# Varying a minibinder against dimeric dUTPase

The target was a bacterial dimeric dUTPase.

Target sequence: MDKFDELFDLQNALNKRIGVDTDNMSDEEKTKWVLNYTRAMQQEMSELIDSVPWKWWAKYQEFDEQNAKVEVVDLFHFVISLAQVLGMSPEDVHAAYTKKNKVNHDRQDSGYSKKDEDDSRHI

Starting binder sequence: MSPDERIRRLRRWMRVALPHVADEAGLEYEVVRAVLDGRAVLDRESAERLARALRHRARIAQDPELREAFREMMRYVAERAGLEISEDQ

In silico complex, binder last:
Amino acid sequence: MDKFDELFDLQNALNKRIGVDTDNMSDEEKTKWVLNYTRAMQQEMSELIDSVPWKWWAKYQEFDEQNAKVEVVDLFHFVISLAQVLGMSPEDVHAAYTKKNKVNHDRQDSGYSKKDEDDSRHI
Amino acid sequence: MSPDERIRRLRRWMRVALPHVADEAGLEYEVVRAVLDGRAVLDRESAERLARALRHRARIAQDPELREAFREMMRYVAERAGLEISEDQ
Repeated sequence: MDKFDELFDLQNALNKRIGVDTDNMSDEEKTKWVLNYTRAMQQEMSELIDSVPWKWWAKYQEFDEQNAKVEVVDLFHFVISLAQVLGMSPEDVHAAYTKKNKVNHDRQDSGYSKKDEDDSRHI
Repeated sequence: MSPDERIRRLRRWMRVALPHVADEAGLEYEVVRAVLDGRAVLDRESAERLARALRHRARIAQDPELREAFREMMRYVAERAGLEISEDQ
């Protein structure tokens, strides 16, 4: 099992054990949980910021590297939850990521191509 | 290990559950984080709602370890707010 797939499986298993079901959400429920998880991520990003010595005026600051790493993992939990709320599998995320990366590479190598302009605004 | 340190570890392990606990209790995620981090104490009514949400999650948890984690967070919230909460309910 691919490590990326494993993260989604572990998250889904945890969701079920705590009574969370992302599979049959209405659009209203999806909207609610996109907002709820995003607000949780905002708080965790604030905790990550506070793990580094960002206060240029402060005399005593520490780089809490261990806490920073923990907060990064926390953000992964919420990003995976968001993907599941939106009905994305690990395969969906991987395909979208690699397609986007390949398009950027092709444009850089070949220069801008006129033949691709119509698909940018319609689908 | 201190009770505060134990709760911080449980909170991190339970990350995906906390937004759902907060929603059930009618509280913002930030508020629940502050309470479980030991940075805030809720008024009695809000603490009762949070404790009930944690107890509900413990009741539906299928895993004994997960069930106990929710109960420990419930006890912490109740003790900080001066509530008496049955652990078997």

All structures, and all judgments of whether a change helped, hurt or preserved binding, were computed rather than measured.

## 1. Pro19Leu

In the binder's Pro19Leu variant, predicted recognition of the target was poorer. Pro19, in helix 1, had rested against target Tyr37 and Phe78, whereas the variant could not be placed reliably. Leucine may have been too bulky for the space beside those rings.

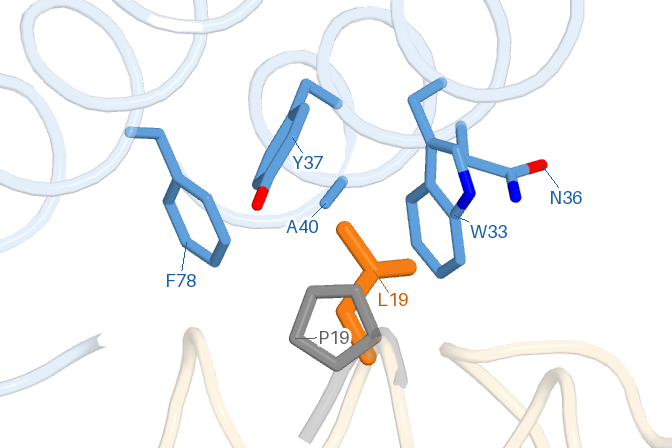
Pro19Leu near target Tyr37 and Phe78, with the old side chain gray, the new one orange and target residues blue. Dashes in these pictures mark polar contacts in a single prediction; the discussion ignores those that don't recur across predictions.

## 2. Tyr29Glu

Tyr29Glu amounted to a downgrade in predicted binding. The helix 2 tyrosine had touched target Ala40, Gln43 and Phe78 and hydrogen-bonded to target Glu44. No dependable complex emerged, but replacing the ring with an acid near Glu44 plausibly traded packing for repulsion.

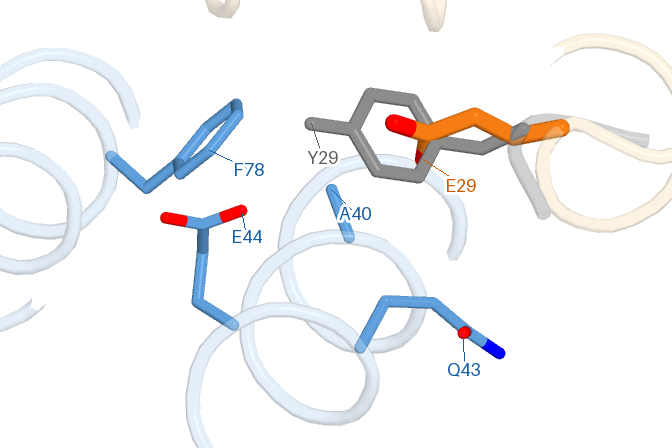
Tyr29Glu with target Ala40, Gln43, Glu44 and Phe78.

## 3. Arg12Lys, Ala17Asp and Arg33Lys

With Arg12Lys, Ala17Asp and Arg33Lys, binding was expected to be poorer. Binder Arg12 had formed a salt bridge with target Glu71, and binder Arg33 with target Glu44 and Glu47. Ala17Asp put a charge where alanine had met the target's nonpolar Ile18. The variant's placement was uncertain, and no single change could be blamed.

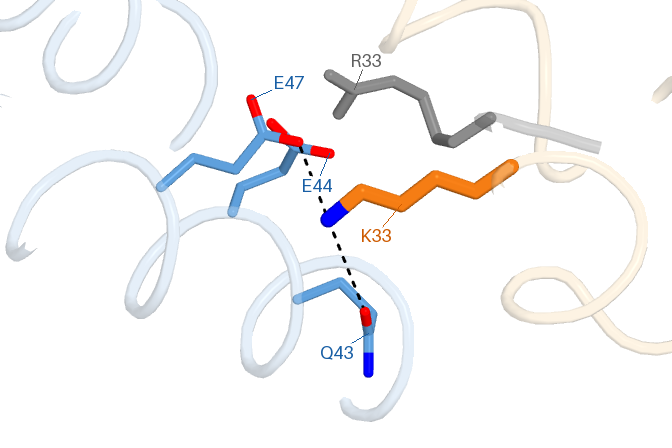
Arg33Lys with target Gln43, Glu44 and Glu47.

## 4. Arg15Trp, Arg33Gln and Arg57His

Benchmarked against the current lead, still the starting design, the Arg15Trp, Arg33Gln and Arg57His variant ranked far lower for predicted binding. These arginines had respectively engaged the target's Asp74, its Glu44 and Glu47, and its Ile18 backbone. Losing positive charge beside an acidic surface may have hurt, though no trustworthy arrangement was available to check.

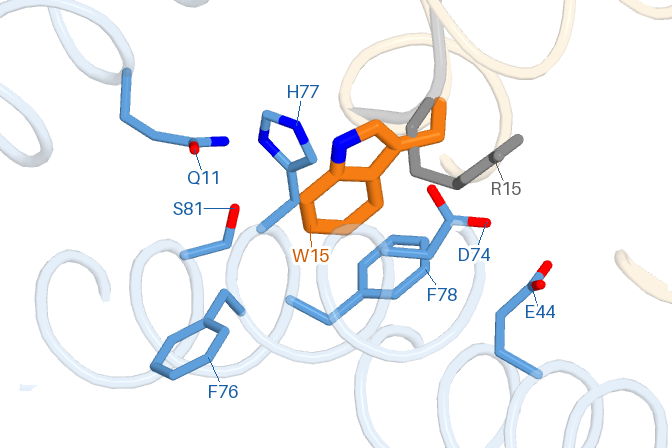
Arg15Trp, overlaid on the earlier design's pose, near target Asp74, His77 and Phe78.

## 5. Arg15Phe, Val16Phe and Gln62Asp

Together, Arg15Phe, Val16Phe and Gln62Asp made for a better predicted binder, which became the current lead. In helix 1, Phe15 gave up the salt bridge to target Asp74 but still lay against it and Phe78, and now reached target His77. Binder Phe16, like valine, met target Leu14 and Ile18, while loop residue 62 still only grazed target Arg17.

Broader aromatic packing may have outweighed the losses, which included contacts from binder Tyr29 to target Phe78 and binder Leu66 to target Ile18. None of these changes was tested alone.

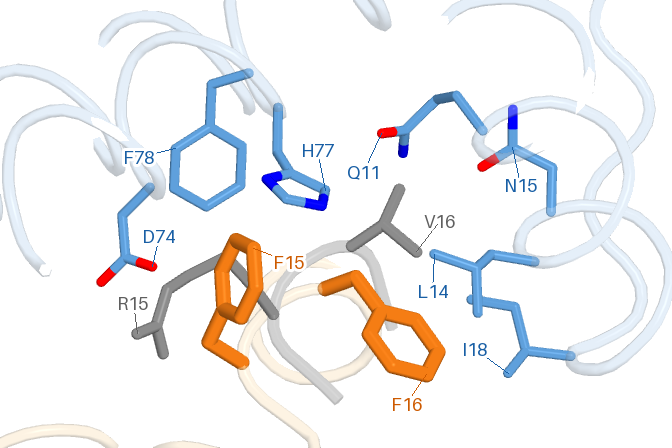
Arg15Phe and Val16Phe with target Leu14, Ile18, Asp74, His77 and Phe78.

## 6. Phe16Leu, Glu28Asp and Asp62Pro

Following Phe16Leu, Glu28Asp and Asp62Pro, the target was predicted to be bound less well than by the current lead. Leu16 kept its neighbours and added target Phe78, and Pro62 leaned on target Arg17. However, the binder's shorter Asp28 lost a salt bridge to target Arg39, and its Tyr29 lost the hydrogen bond to target Glu44. These polar losses may have dominated.

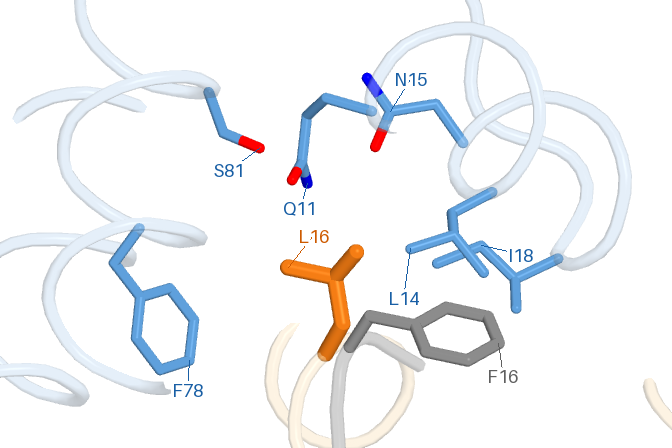
Phe16Leu with target Leu14, Ile18 and Phe78.

## 7. Arg33Ser

In the Arg33Ser variant, predicted recognition was essentially intact. The helix 2 arginine had paired with target Glu44, Glu47 and Glu71, whereas serine hardly reached the surface. Other binder residues may have compensated: Arg11 and Arg12 gained salt bridges to target Glu47 and Glu71, and Asp62 a backbone hydrogen bond to target Arg17. The current lead kept Arg33.

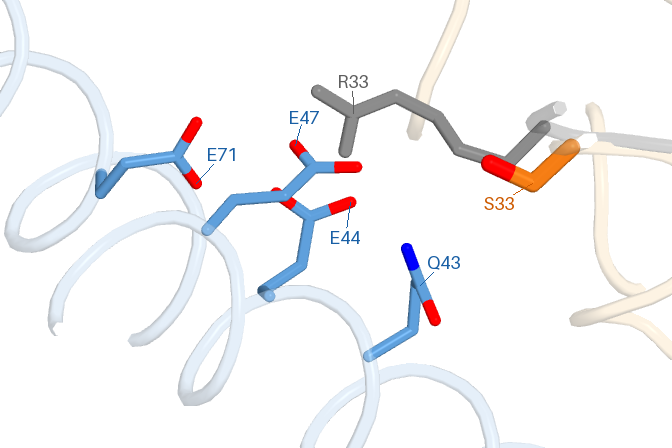
Arg33Ser with target Glu44, Glu47 and Glu71.

## 8. Pro19Ile, Asp23Gly and Arg39Tyr

Pro19Ile, Asp23Gly and Arg39Tyr were a large downgrade to modelled binding, leaving no reliable complex. They replaced the proline beside target Tyr37 and Phe78 and removed the salt-bridge partners of target Lys32 and Glu47. Glycine might also have loosened helix 1, but the effects could not be separated.

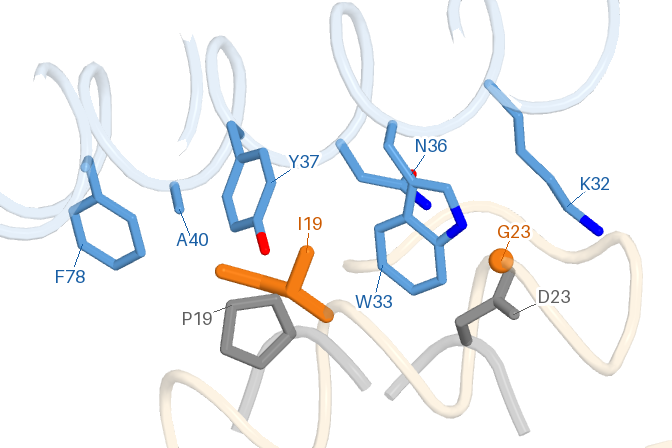
Pro19Ile and Asp23Gly with target Lys32, Trp33, Tyr37 and Phe78.

## 9. Arg57Tyr

With Arg57Tyr, binding was expected to be better, and the change joined the current lead. This helix 3 position exchanged a hydrogen bond to the backbone of target Ile18 for packing against that residue, whose nonpolar side chain probably suited a ring. Binder Asp62 also gained a salt bridge and a backbone hydrogen bond with target Arg17. The improvement came despite binder Ala17 easing off target Ile18 and binder Glu28 losing its bridge to target Arg39.

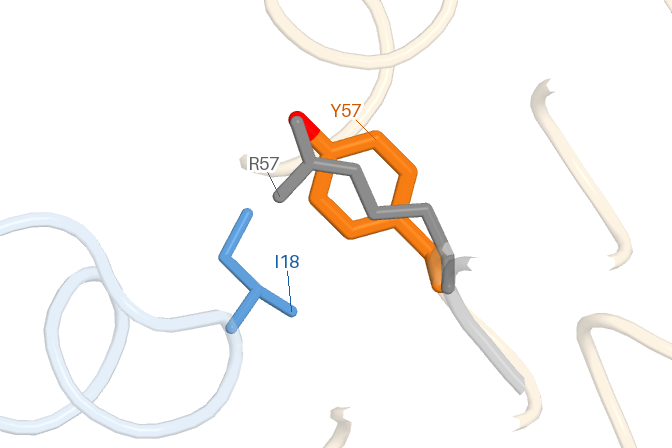
Arg57Tyr beside target Ile18.

## 10. Ala17Met, Ala61Gln and Asp62Glu

Compared with the current lead, the Ala17Met, Ala61Gln and Asp62Glu variant ranked lower for computed binding. Met17 reached target Leu14 and Ile18, but Gln61 only skimmed target Arg17, and Glu62 let go of it. Binder Phe16, Pro19 and His20 each lost some packing, perhaps through crowding by methionine. New polar contacts from binder Arg11 and Arg12 apparently did not compensate.

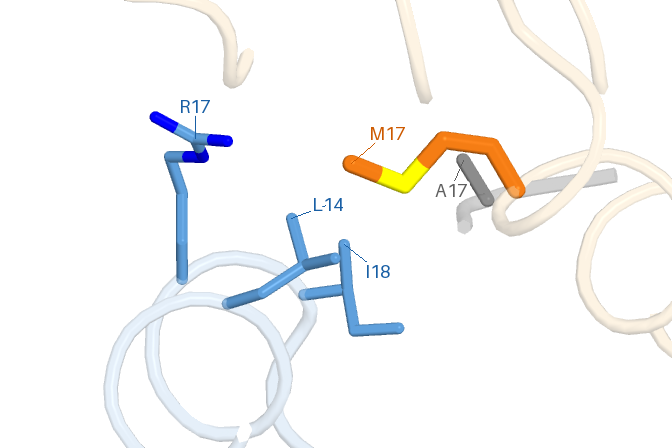
Ala17Met with target Leu14, Arg17 and Ile18.

## 11. Ile60Tyr

Ile60Tyr made for a worse predicted binder. In helix 3, isoleucine had only brushed target Arg17 and Ile18, and tyrosine brushed Arg17 alone. Such marginal contacts did not explain the decline.

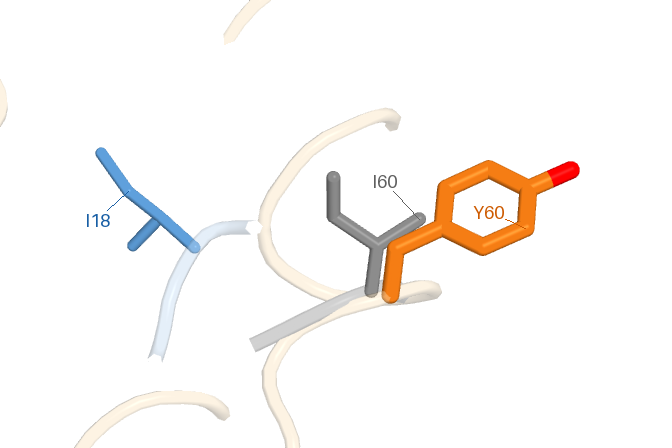
Ile60Tyr near target Ile18.

## 12. Glu30Ser

Following Glu30Ser, the target was predicted to be bound better, and this variant became the current lead. Serine preserved the helix 2 contact with target Gln43, and binder Asp23 gained packing against target Lys32. Removing a negative charge near the target's glutamates may have eased repulsion, although the contacts changed little.

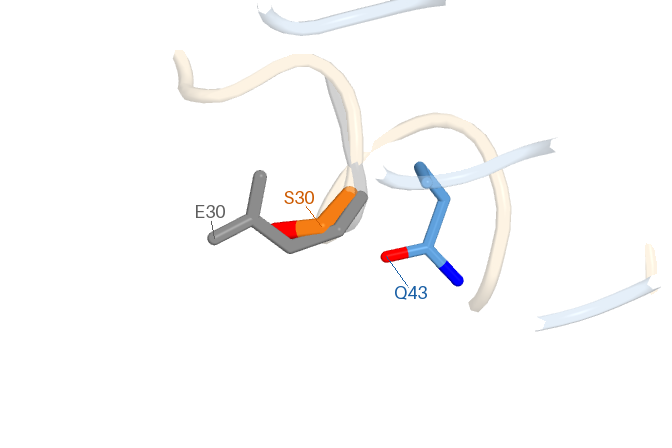
Glu30Ser beside target Gln43.

## 13. Phe15Arg, Arg33Ser and Asp62Gln

In the Phe15Arg, Arg33Ser and Asp62Gln variant, modelled recognition was poorer. Arg15 formed salt bridges with target Glu44, Glu47, Glu71 and Asp74 but left target His77. Ser33 offered only a hydrogen bond to target Glu47, and Gln62 held the target backbone without the salt bridge to its Arg17. The new ion pairs apparently did not repay the losses, perhaps because taking charges out of water is costly.

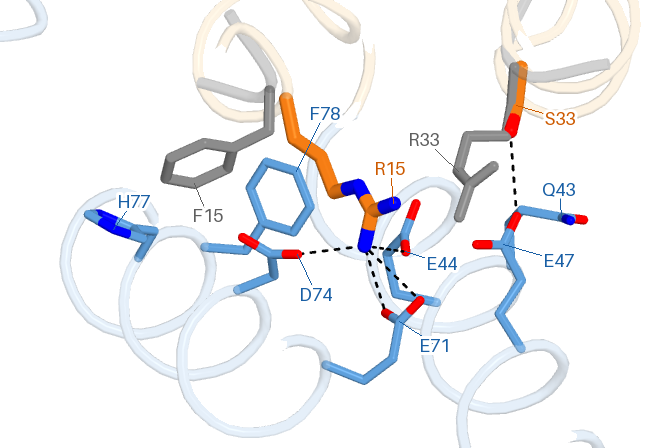
Phe15Arg and Arg33Ser with target Glu44, Glu47, Asp74 and His77.

## 14. Phe15Arg, Arg33Ser and Tyr57Lys

Phe15Arg, Arg33Ser and Tyr57Lys amounted to a steep downgrade in predicted binding. Arg15 again paired with the target's acids but left both its His77 and Phe78, while Ser33 made scant contact. Lys57 bonded to the backbone of target Ile18 in place of the ring's packing, and binder Asp23 and Tyr29 lost contacts too. Comparison with variant 13 suggested that Tyr57Lys cost more than Asp62Gln in this setting.

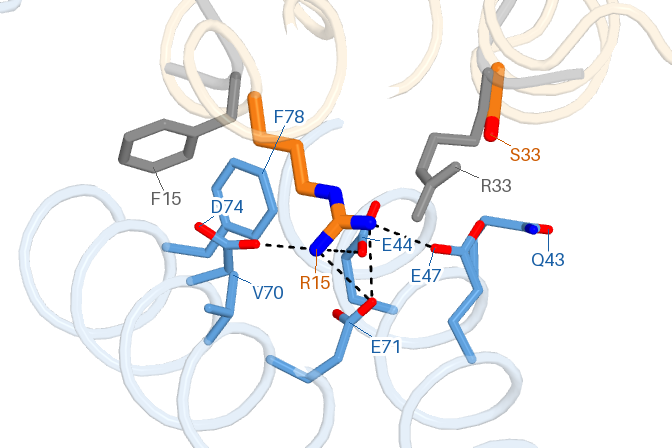
Phe15Arg and Arg33Ser with target Glu44, Glu47, Asp74 and Phe78.

## 15. His20Asp

With His20Asp, binding was expected to be far poorer. The helix 1 histidine had nestled among target Ile18, Val20 and Trp33 and hydrogen-bonded to target Tyr37. Aspartate lost that bond and the Val20 contact, and its charge was probably ill suited to such nonpolar surroundings.

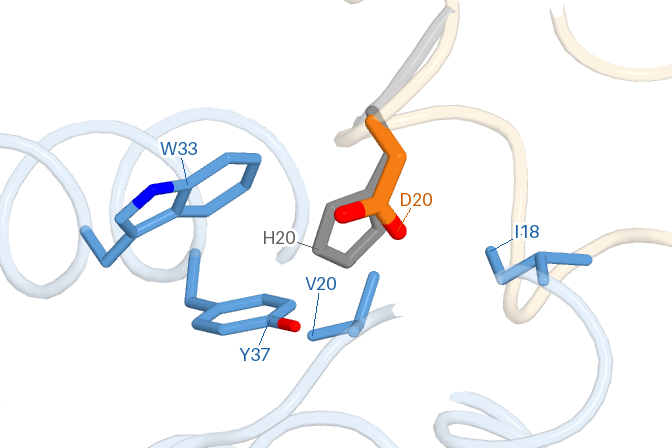
His20Asp with target Ile18, Val20, Trp33 and Tyr37.

## 16. Phe70Tyr

Set against the current lead, the Phe70Tyr variant ranked far lower for predicted binding. The helix 4 phenylalanine had pressed against target Ile18, which tyrosine scarcely touched. Binder Tyr29, Ser30 and Arg39 also lost contacts, suggesting that accommodating the added hydroxyl shifted the wider interface.

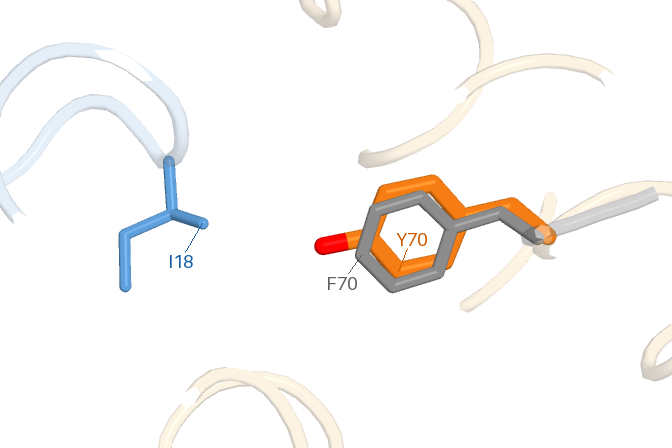
Phe70Tyr near target Ile18.

## 17. Asp23Glu, Tyr29Trp and Ala61Pro

Asp23Glu, Tyr29Trp and Ala61Pro made for a much worse predicted binder, with no convincing position on the target. Asp23 had engaged target Lys32, Trp33 and Asn36, and Tyr29 had met target Ala40, Gln43 and Glu44, while Ala61 was peripheral. The larger side chains may have fitted badly, or proline may have distorted the loop.

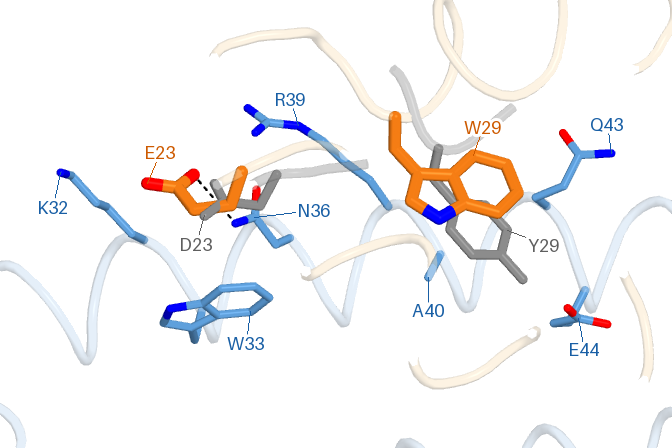
Asp23Glu and Tyr29Trp with target Lys32, Asn36, Gln43 and Glu44.

## The final design and the target's preferences

Variant 12 was the best overall. It carried Arg15Phe, Val16Phe, Glu30Ser, Arg57Tyr and Gln62Asp, and was predicted to bind far better than the starting design, with a confidently modelled interface.

Final binder sequence: MSPDERIRRLRRWMFFALPHVADEAGLEYSVVRAVLDGRAVLDRESAERLARALRHYARIADDPELREAFREMMRYVAERAGLEISEDQ

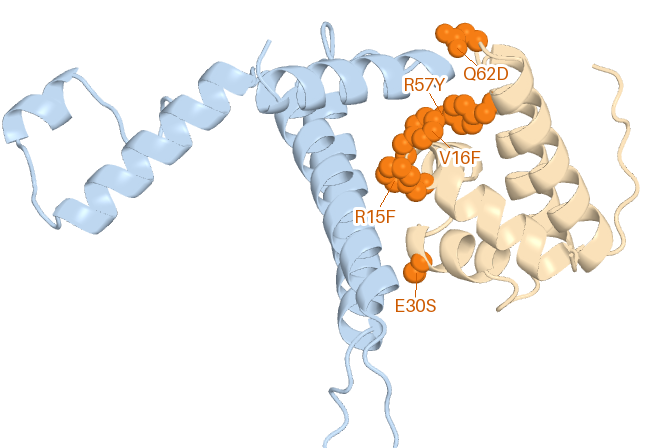
The final complex, with the target pale blue, the binder pale orange and side chains that differ from the start as orange spheres.

The predictions favored aromatic packing over the target's nonpolar patches. Binder Phe16, Tyr57 and Phe70 gathered around target Ile18, and binder Phe15 met target His77 and Phe78, although Phe15 and Phe16 were tested only in combinations. Near target Trp33 and Tyr37, the preferred binder residues were a compact Pro19 and a hydrogen-bonding His20 ring.

Polar contacts completed the favored interface: binder Asp23 with target Lys32 and Asn36, binder Tyr29 with target Glu44, and binder Asp62 with target Arg17. Facing the target's glutamates, the binder did better with a small, neutral residue at position 30. It kept arginines at 33 and 39, though Arg33Ser alone was tolerated.

The predictions argued against acids at binder positions 20, 29 and 30, leucine at 19 and tyrosine at 60 or 70. They also disfavored combinations that surrendered aromatic packing at 15 or 57, even when new salt bridges formed.